The target was the uncharacterized 12.4 kDa protein of the nrdA-td intergenic region of Enterobacteria phage T4.

Target sequence: MTNYSSVGRLCRVVNKYKSDFDVNIHRGTFWGNYVGKDAGSREAAIELFKKDFIRRIKSGEITKAHLEPLRGMRLGCTCKPKPCHGDIIAHIVNRLFKDDFQVEDLCN

Starting nanobody sequence: QLQLVESGGGLVQAGGSMRLSCAASRNTKNFWSGWHRQAPGKQRELVAKIRKRYISYADSVKGRFTISRDNTKNTVYLQMNSLKVEDTAVYYCAALDLDTMEDYWGQGTQVTVSS

Modelled complex:
Amino acid sequence: MTNYSSVGRLCRVVNKYKSDFDVNIHRGTFWGNYVGKDAGSREAAIELFKKDFIRRIKSGEITKAHLEPLRGMRLGCTCKPKPCHGDIIAHIVNRLFKDDFQVEDLCN
Amino acid sequence: QLQLVESGGGLVQAGGSMRLSCAASRNTKNFWSGWHRQAPGKQRELVAKIRKRYISYADSVKGRFTISRDNTKNTVYLQMNSLKVEDTAVYYCAALDLDTMEDYWGQGTQVTVSS
């Protein structure tokens, strides 16, 4: 009986100035786009990141143990609504982990 | 850099309750914090984890265990109710920094549930 449970909690990118977020994906963190730093366009930077990110996954440098904790998380960037490298991360996380993710709101 | 210290383990009768505590040496609000356990001859398994308002439980403990956090004390708790002999294990506190992907572990505390 899980007919719609996978839809409500996807990993996704948000603009950190317009929304709360969970994980910082800028340079200075594990998730930064270092290979795209000096690319000539946004699209080129994202493509460089994508190729490198997939290479790191295939080589075992980035594992499911790195990616699973991002399930359902809001990845904070400054780019949205424009595309960013975080879209690649979120897409891969959502494809790899299609199981239901149970999250409860807590007052801190 | 980050130290985690568990407390609260011990011997308890089946059907009983026990509360584990994990004190962190600094703020872990933005970390996944949680509890894993390892029974003799078994692989270590996640029991429960918490980050801000997000909580997840292993199916085997849902409805019986509750994870919570007190940010003023940098402490994460695991309330274990309706304990079963199968819950007997060493329980480890763990924390994962999502920005760096570095994880930290406590030394473990024994929980023994007698029938």

All structures and effects on binding described here were predicted by computation, and none was measured.

The first step introduced Leu98Phe/Asp103Tyr into the nanobody's CDR3 (numbering is sequential along each chain). Leu98 had rested on target Val23 and Pro69, with a backbone hydrogen bond to Trp31, while Asp103 had no stable contact. The variant scored level with the start and was not kept. Phe98 retained the packing but not the bond, and in a shifted pose binder Trp32 left target Pro69, perhaps cancelling new CDR2 contacts.

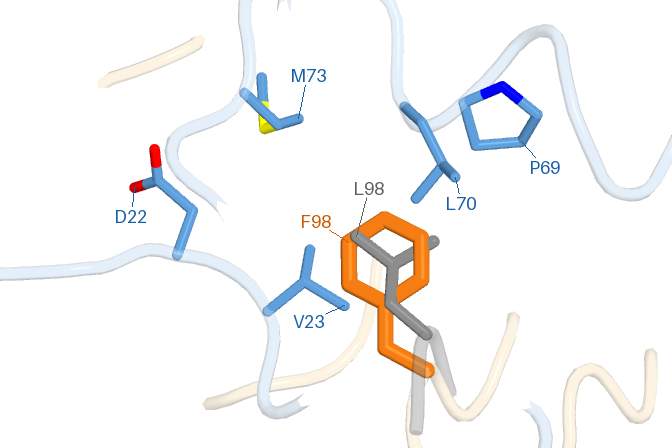
Leu98Phe near target Val23 and Pro69, with the old side chain gray, the new one orange and target residues blue. In every panel, a dashed line is a polar contact in that particular model; the text follows the consensus of the predictions, so the two can differ.

Arg51Tyr/Lys52Arg/Ile55Thr altered CDR2, where Arg51 formed a salt bridge with target Asp22, Lys52 grazed Phe21 and Asp22, and Ile55 had no regular partner. This was predicted to be slightly advantageous and became the running best. Arg52 took over the salt bridge, Tyr51 lay against target Asp22 and Met73, and Thr55 hydrogen-bonded to the backbone of target Tyr4. Adding nonpolar contact while preserving the charge pair may have helped.

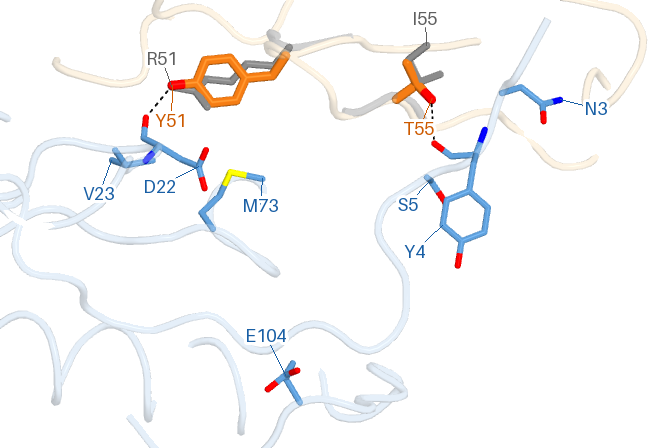
Arg51Tyr and Ile55Thr with target Tyr4, Asp22 and Met73.

Trp32Val/Arg52Lys/Tyr57Thr replaced a CDR1 residue that touched target Pro69 and two CDR2 residues that touched target Asp22 and Asn3, respectively. The result was expected to be a much weaker binder. Lys52 preserved the salt bridge, but Val32 and Thr57 lost their predecessors' contacts and the pose moved, suggesting that removing the aromatic rings was costly.

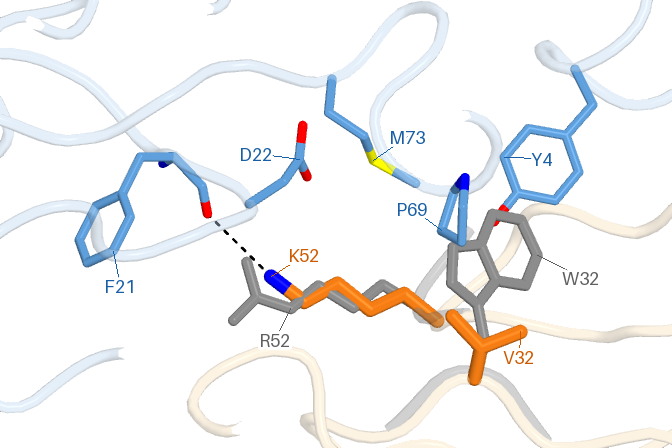
Arg52Lys and Trp32Val with target Phe21, Asp22 and Pro69.

In Tyr54Leu/Met101Ala, the original CDR2 tyrosine contacted target Ser6, Arg9, Asp22 and Met73, and the CDR3 methionine lay against target Phe30, Trp31, His66 and Pro69. The pair scored far below the running best. No reliable pose emerged, possibly because two well-connected side chains had been trimmed at once.

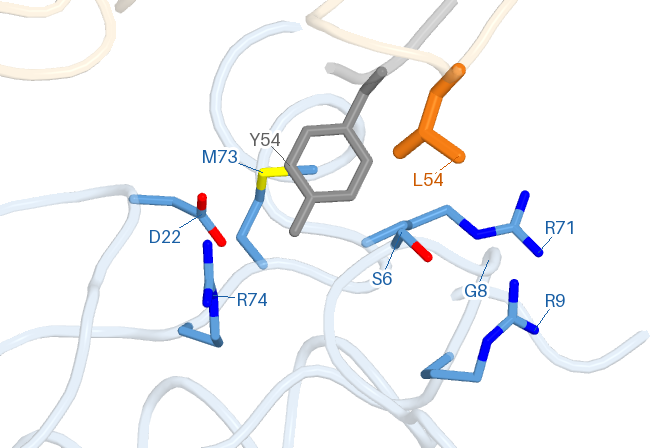
Tyr54Leu among target Ser6, Arg9, Asp22 and Met73.

Asp99Tyr/Thr100Arg/Met101Gln changed the same methionine and its CDR3 neighbours. Asp99 touched target Thr29 and paired backbone to backbone with Phe30, which binder Thr100 only brushed. The step was predicted to be severely damaging. The complex could not be modelled with confidence, so no contact identified the cause.

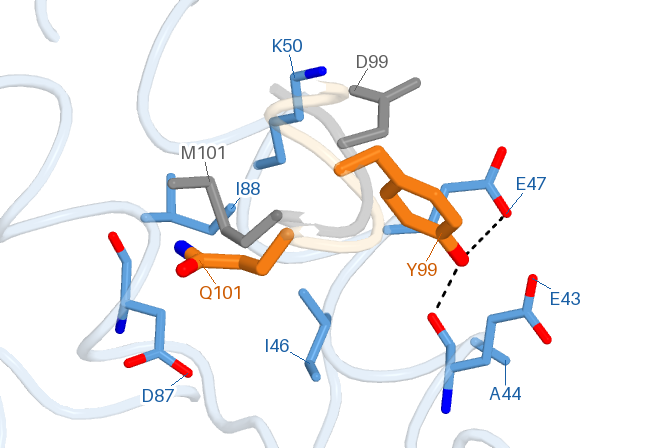
Asp99Tyr and Met101Gln, with the old binder overlaid on the new pose, near target Glu43, Glu47 and Lys50.

Tyr54Leu/Leu96Tyr/Asp99Tyr combined two earlier mutations, at the contacts with target Asp22 and Phe30, with one at CDR3 Leu96, which rested on target Pro69. A far weaker binder was predicted. The pose was again uncertain, and the three effects could not be separated.

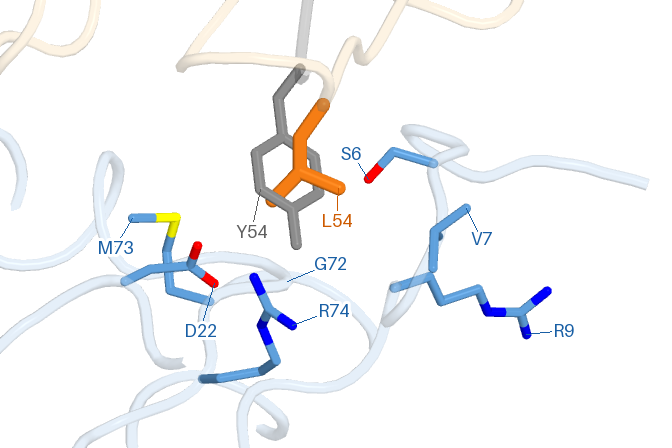
Tyr54Leu with target Arg9, Asp22, Met73 and Arg74.

Ser56Gly/Leu96Phe removed a CDR2 side chain with no lasting target contact and enlarged the leucine on target Pro69. It scored far below the running best. No dependable pose was available to explain this, although a more flexible loop or a larger ring may have been hard to accommodate in this background.

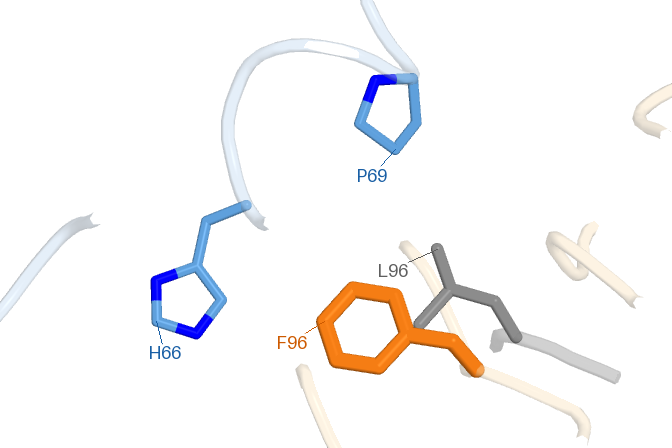
Leu96Phe beside target His66 and Pro69.

Tyr51Met/Thr55Asn/Asp99Ser exchanged three residues that hydrogen-bonded to the target backbone, at Asp22, Tyr4 and Phe30, respectively. The step was predicted to be tolerated, without displacing the running best. In a shifted pose, Met51 still covered target Asp22 and Met73, Asn55 reached target Met1 and Asn108, and Ser99 kept the bond to Phe30. That main-chain bond apparently did not require an acidic side chain.

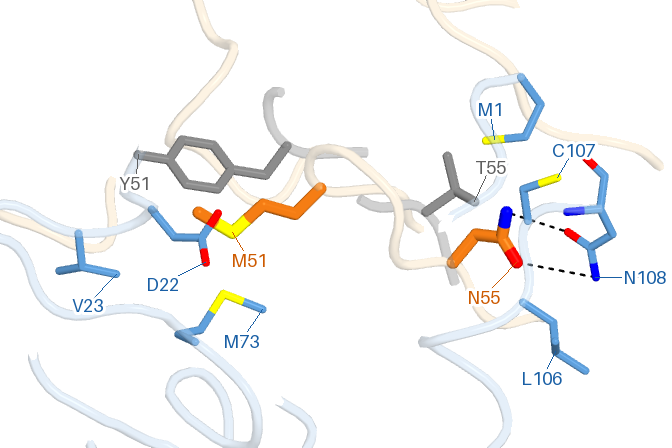
Thr55Asn and Tyr51Met with target Met1, Asp22, Met73 and Asn108.

Arg52Lys/Arg53Lys/Met101Ala/Asp103Tyr spanned two loops. In CDR2, Arg52 paired with target Asp22 and Arg53 sat near the like-charged target Arg74; in CDR3, Met101 covered the target patch around Phe30 and Asp103 was unengaged. The combination was predicted to be highly damaging. It gave no trustworthy pose, and uncompensated loss of the methionine's packing was only one possible reason.

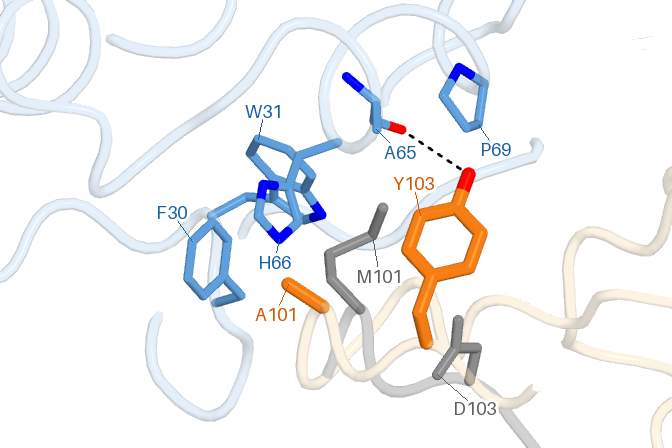
Met101Ala and Asp103Tyr with target Phe30, Trp31, Ala65 and His66.

Ser56Gly/Leu98Phe/Met101Ala/Asp103Tyr joined those two CDR3 mutations to changes at the unengaged Ser56 and at Leu98, which now only skimmed target Val23, Trp31 and Pro69. This variant scored above the running best and replaced it. The pose shifted, with Phe98 against target Val23, Pro69 and Leu70 and its backbone bonded to Trp31. Ala101 still touched target Phe30, and Tyr103 met target Ala65. Each mutation had appeared in a rejected variant, so the benefit probably lay in the combination, with the new rings perhaps compensating for the methionine.

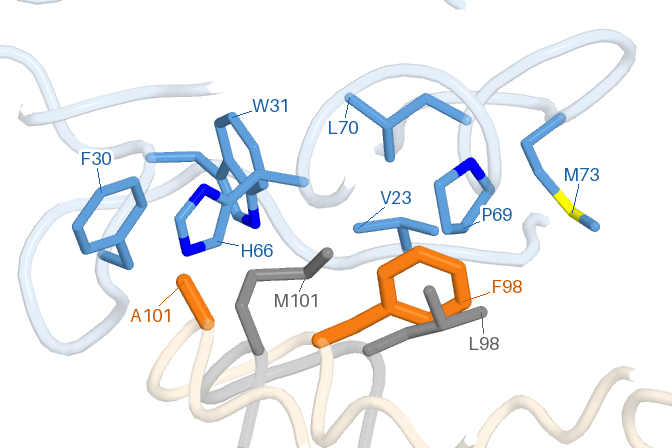
Met101Ala and Leu98Phe with target Val23, Phe30, Pro69 and Leu70.

Thr28Ile/Arg53Lys/Tyr54Glu/Tyr103Trp involved all three CDRs. Thr28 had no persistent contact, Arg53 lay near target Arg74, Tyr54 hydrogen-bonded to that arginine, and Tyr103 touched target Ala65. The variant was expected to be a weaker binder. Glu54 gained a salt bridge with target Arg9 and Trp103 reached target Pro69, while binder Leu46 left target Glu68; these contacts did not readily explain the decline.

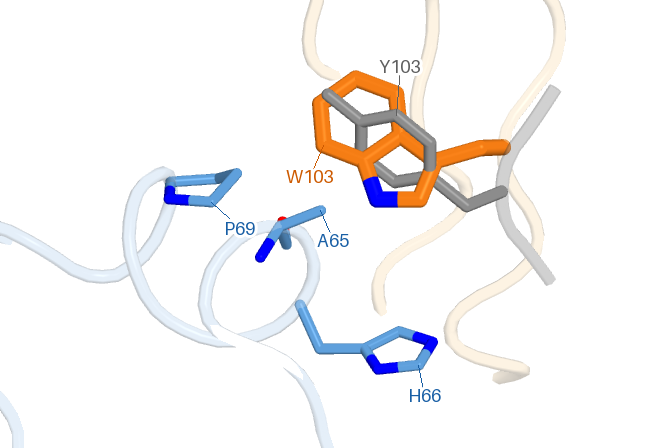
Tyr103Trp beside target Ala65, His66 and Pro69.

Trp32Leu/Lys49Gln/Arg52Lys/Ala101Trp came next. Trp32 rested on target Pro69, CDR2 Lys49 bonded to the backbone of target Arg71, Arg52 now only grazed target Phe21 and Asp22, and Ala101 met target Phe30 and His66. The design scored far below the running best. Trp101 made broad contact, including with the target residues beneath binder Phe98, but the pose moved and contacts with target Glu68 and Arg74 disappeared. The bulky indole may have displaced the nanobody.

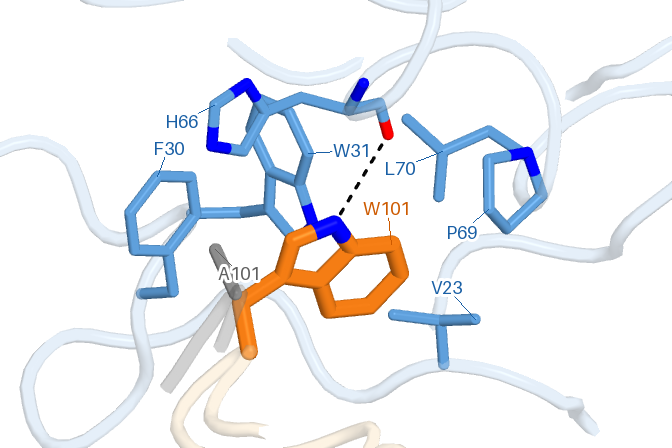
Ala101Trp among target Val23, Phe30, Trp31, His66, Pro69 and Leu70.

Ser33Met/Arg53Lys/Phe98Tyr altered an unengaged CDR1 serine, the arginine near target Arg74 and the ring on target Val23, Pro69 and Leu70. It was predicted to be damaging. Tyr98 kept the packing and added a bond to the backbone of Pro69, but the pose shifted and binder Tyr51 no longer packed against target Asp22. A hydroxyl may have suited this nonpolar site poorly, although it was not tested alone.

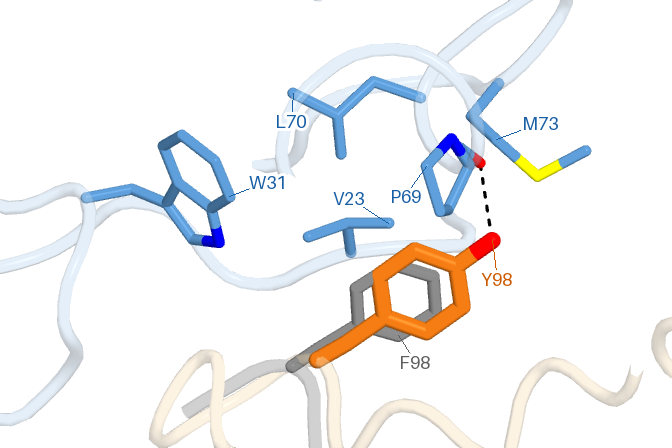
Phe98Tyr with target Val23, Trp31, Pro69 and Leu70.

Arg52Lys/Tyr54Leu revisited the arginine that skimmed target Phe21 and Asp22 and the tyrosine bonded to target Arg74. The result was expected to be a stronger binder and was carried forward. In the altered pose, Lys52 had no stable partner and Leu54 only brushed target Asp22 and Met73, leaving the gain unexplained. The earlier setbacks with Tyr54Leu suggested that its effect depended on the surrounding sequence.

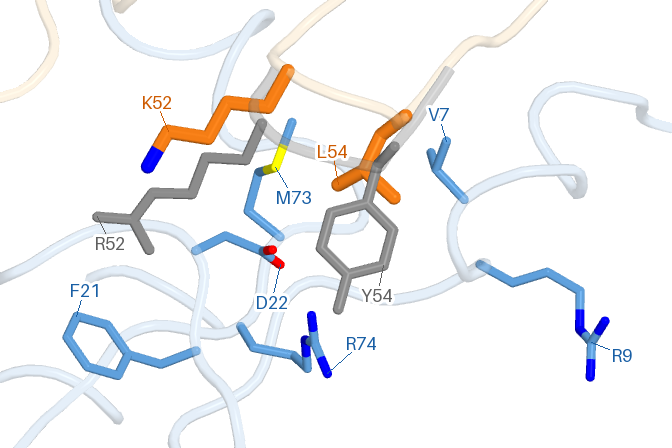
Tyr54Leu and Arg52Lys near target Phe21, Asp22, Met73 and Arg74.

Leu54Tyr/Ala58Ile/Ala101Tyr reverted that lightly engaged leucine and enlarged two alanines, one free of contacts in CDR2 and one on target Phe30. The step was predicted to be strongly damaging. All three new side chains found target surface, but binder Phe98 and Asp99 lost their backbone bonds to target Trp31 and Phe30. As with tryptophan, a large ring at position 101 may have disturbed the seating of CDR3.

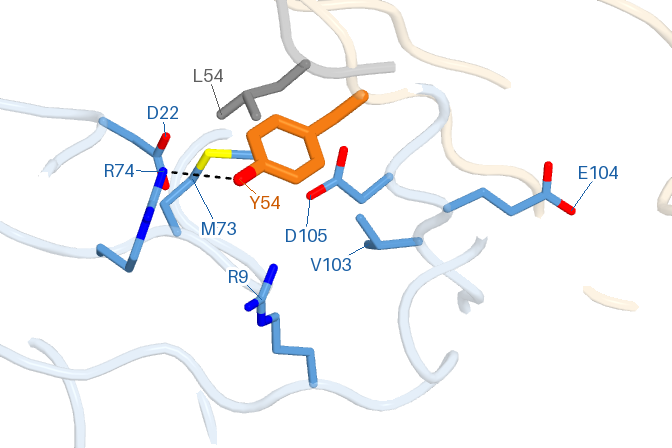
Leu54Tyr with target Asp22, Met73, Arg74, Val103 and Asp105.

Asn30Asp/Phe31Tyr/Leu96Phe changed two CDR1 residues without steady target contacts and the CDR3 leucine on target Pro69. It scored above the running best and was adopted. The CDR1 residues remained unengaged, whereas Phe96 spanned target His66 and Pro69, and framework Lys62 gained a bond to target Gln102. Wider aromatic packing was a plausible cause, though not isolated, and the earlier result with Leu96Phe implied that it needed a suitable background.

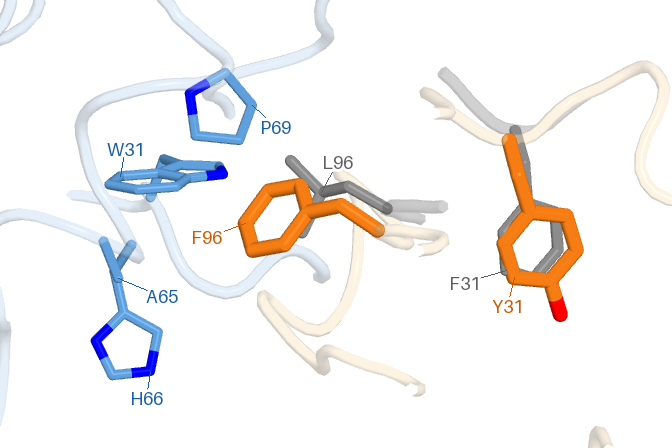
Leu96Phe and Phe31Tyr with target Trp31, Ala65, His66 and Pro69.

In Arg53Phe/Thr55Val/Phe98Arg, the two original CDR2 residues lay by target Glu104 and Leu106, and Phe98 covered target Val23, Pro69, Leu70 and Met73. A much weaker binder was expected. Phe53 and Val55 both packed against target Leu106, but of the phenylalanine's four packing partners Arg98 retained only Val23. Placing a charge on this hydrophobic patch was the likeliest cost.

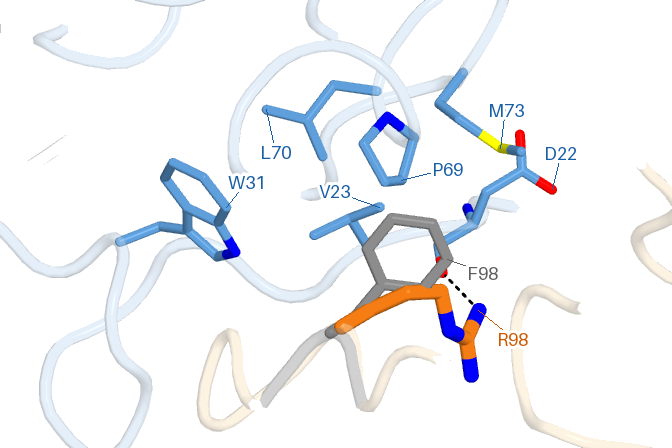
Phe98Arg among target Asp22, Val23, Pro69, Leu70 and Met73.

Tyr51Phe/Arg53Glu/Leu54Asn modified CDR2, where Tyr51 contacted target Asp22 and Met73, Arg53 grazed target Glu104 and Leu106, and Leu54 now rested on target Met73, Val103 and Asp105. The variant scored about level with the running best and was not retained. Phe51 kept the packing without the hydrogen bond, while the loop moved from the target's C-terminal strand towards its N-terminus, apparently an even exchange.

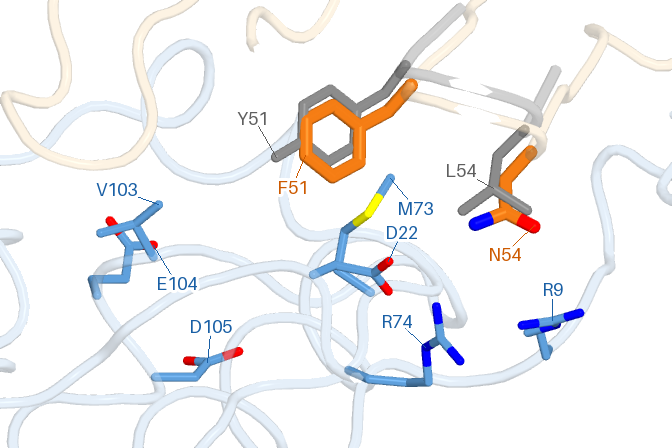
Leu54Asn and Tyr51Phe with target Arg9, Asp22, Met73 and Val103.

The best design overall was the one obtained with Asn30Asp/Phe31Tyr/Leu96Phe, and it was predicted to be a far stronger binder than the start. It also carried Arg51Tyr/Tyr54Leu/Ile55Thr/Ser56Gly/Leu98Phe/Met101Ala/Asp103Tyr, position 52 having returned to lysine.

Final sequence: QLQLVESGGGLVQAGGSMRLSCAASRNTKDYWSGWHRQAPGKQRELVAKIYKRLTGYADSVKGRFTISRDNTKNTVYLQMNSLKVEDTAVYYCAAFDFDTAEYYWGQGTQVTVSS

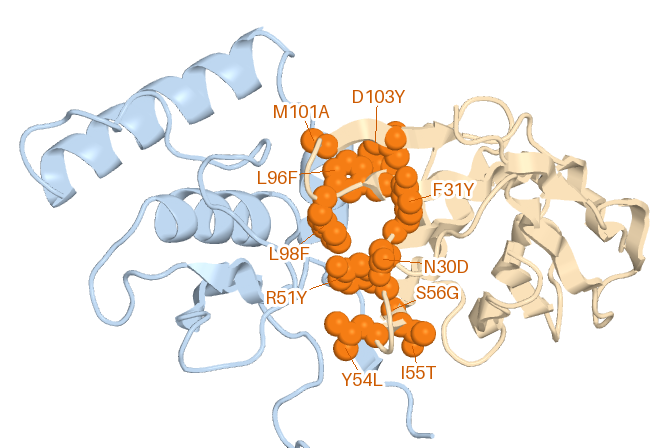
The final complex, with the target pale blue, the binder pale orange and side chains that differ from the start shown as orange spheres.

The predictions favored a binder that covered the target's nonpolar surface around Pro69 with aromatic rings. Binder Trp32, Phe96, Phe98 and Tyr103 all met that proline, and Phe98 extended across target Val23, Leu70 and Met73. Backbone bonds from binder positions 98 and 99 to target Trp31 and Phe30 appeared to seat CDR3, with aspartate or serine acceptable at 99 and alanine preferred at 101 once the neighbouring rings were present. In CDR2, the models favored an uncharged packing residue at 51 against target Asp22 and Met73. Binder Leu54 and Thr55 lay along the target's Val103 to Leu106 segment, although this contact seemed replaceable, and framework Leu46 and Lys62 added support at target Phe101 and Gln102.

The predictions disfavored combinations that shrank binder Trp32, put a charge or hydroxyl at 98, or placed a large ring at 101. Because mutations were always made together, these preferences remained inferences, and additional contacts alone were a poor guide to predicted binding.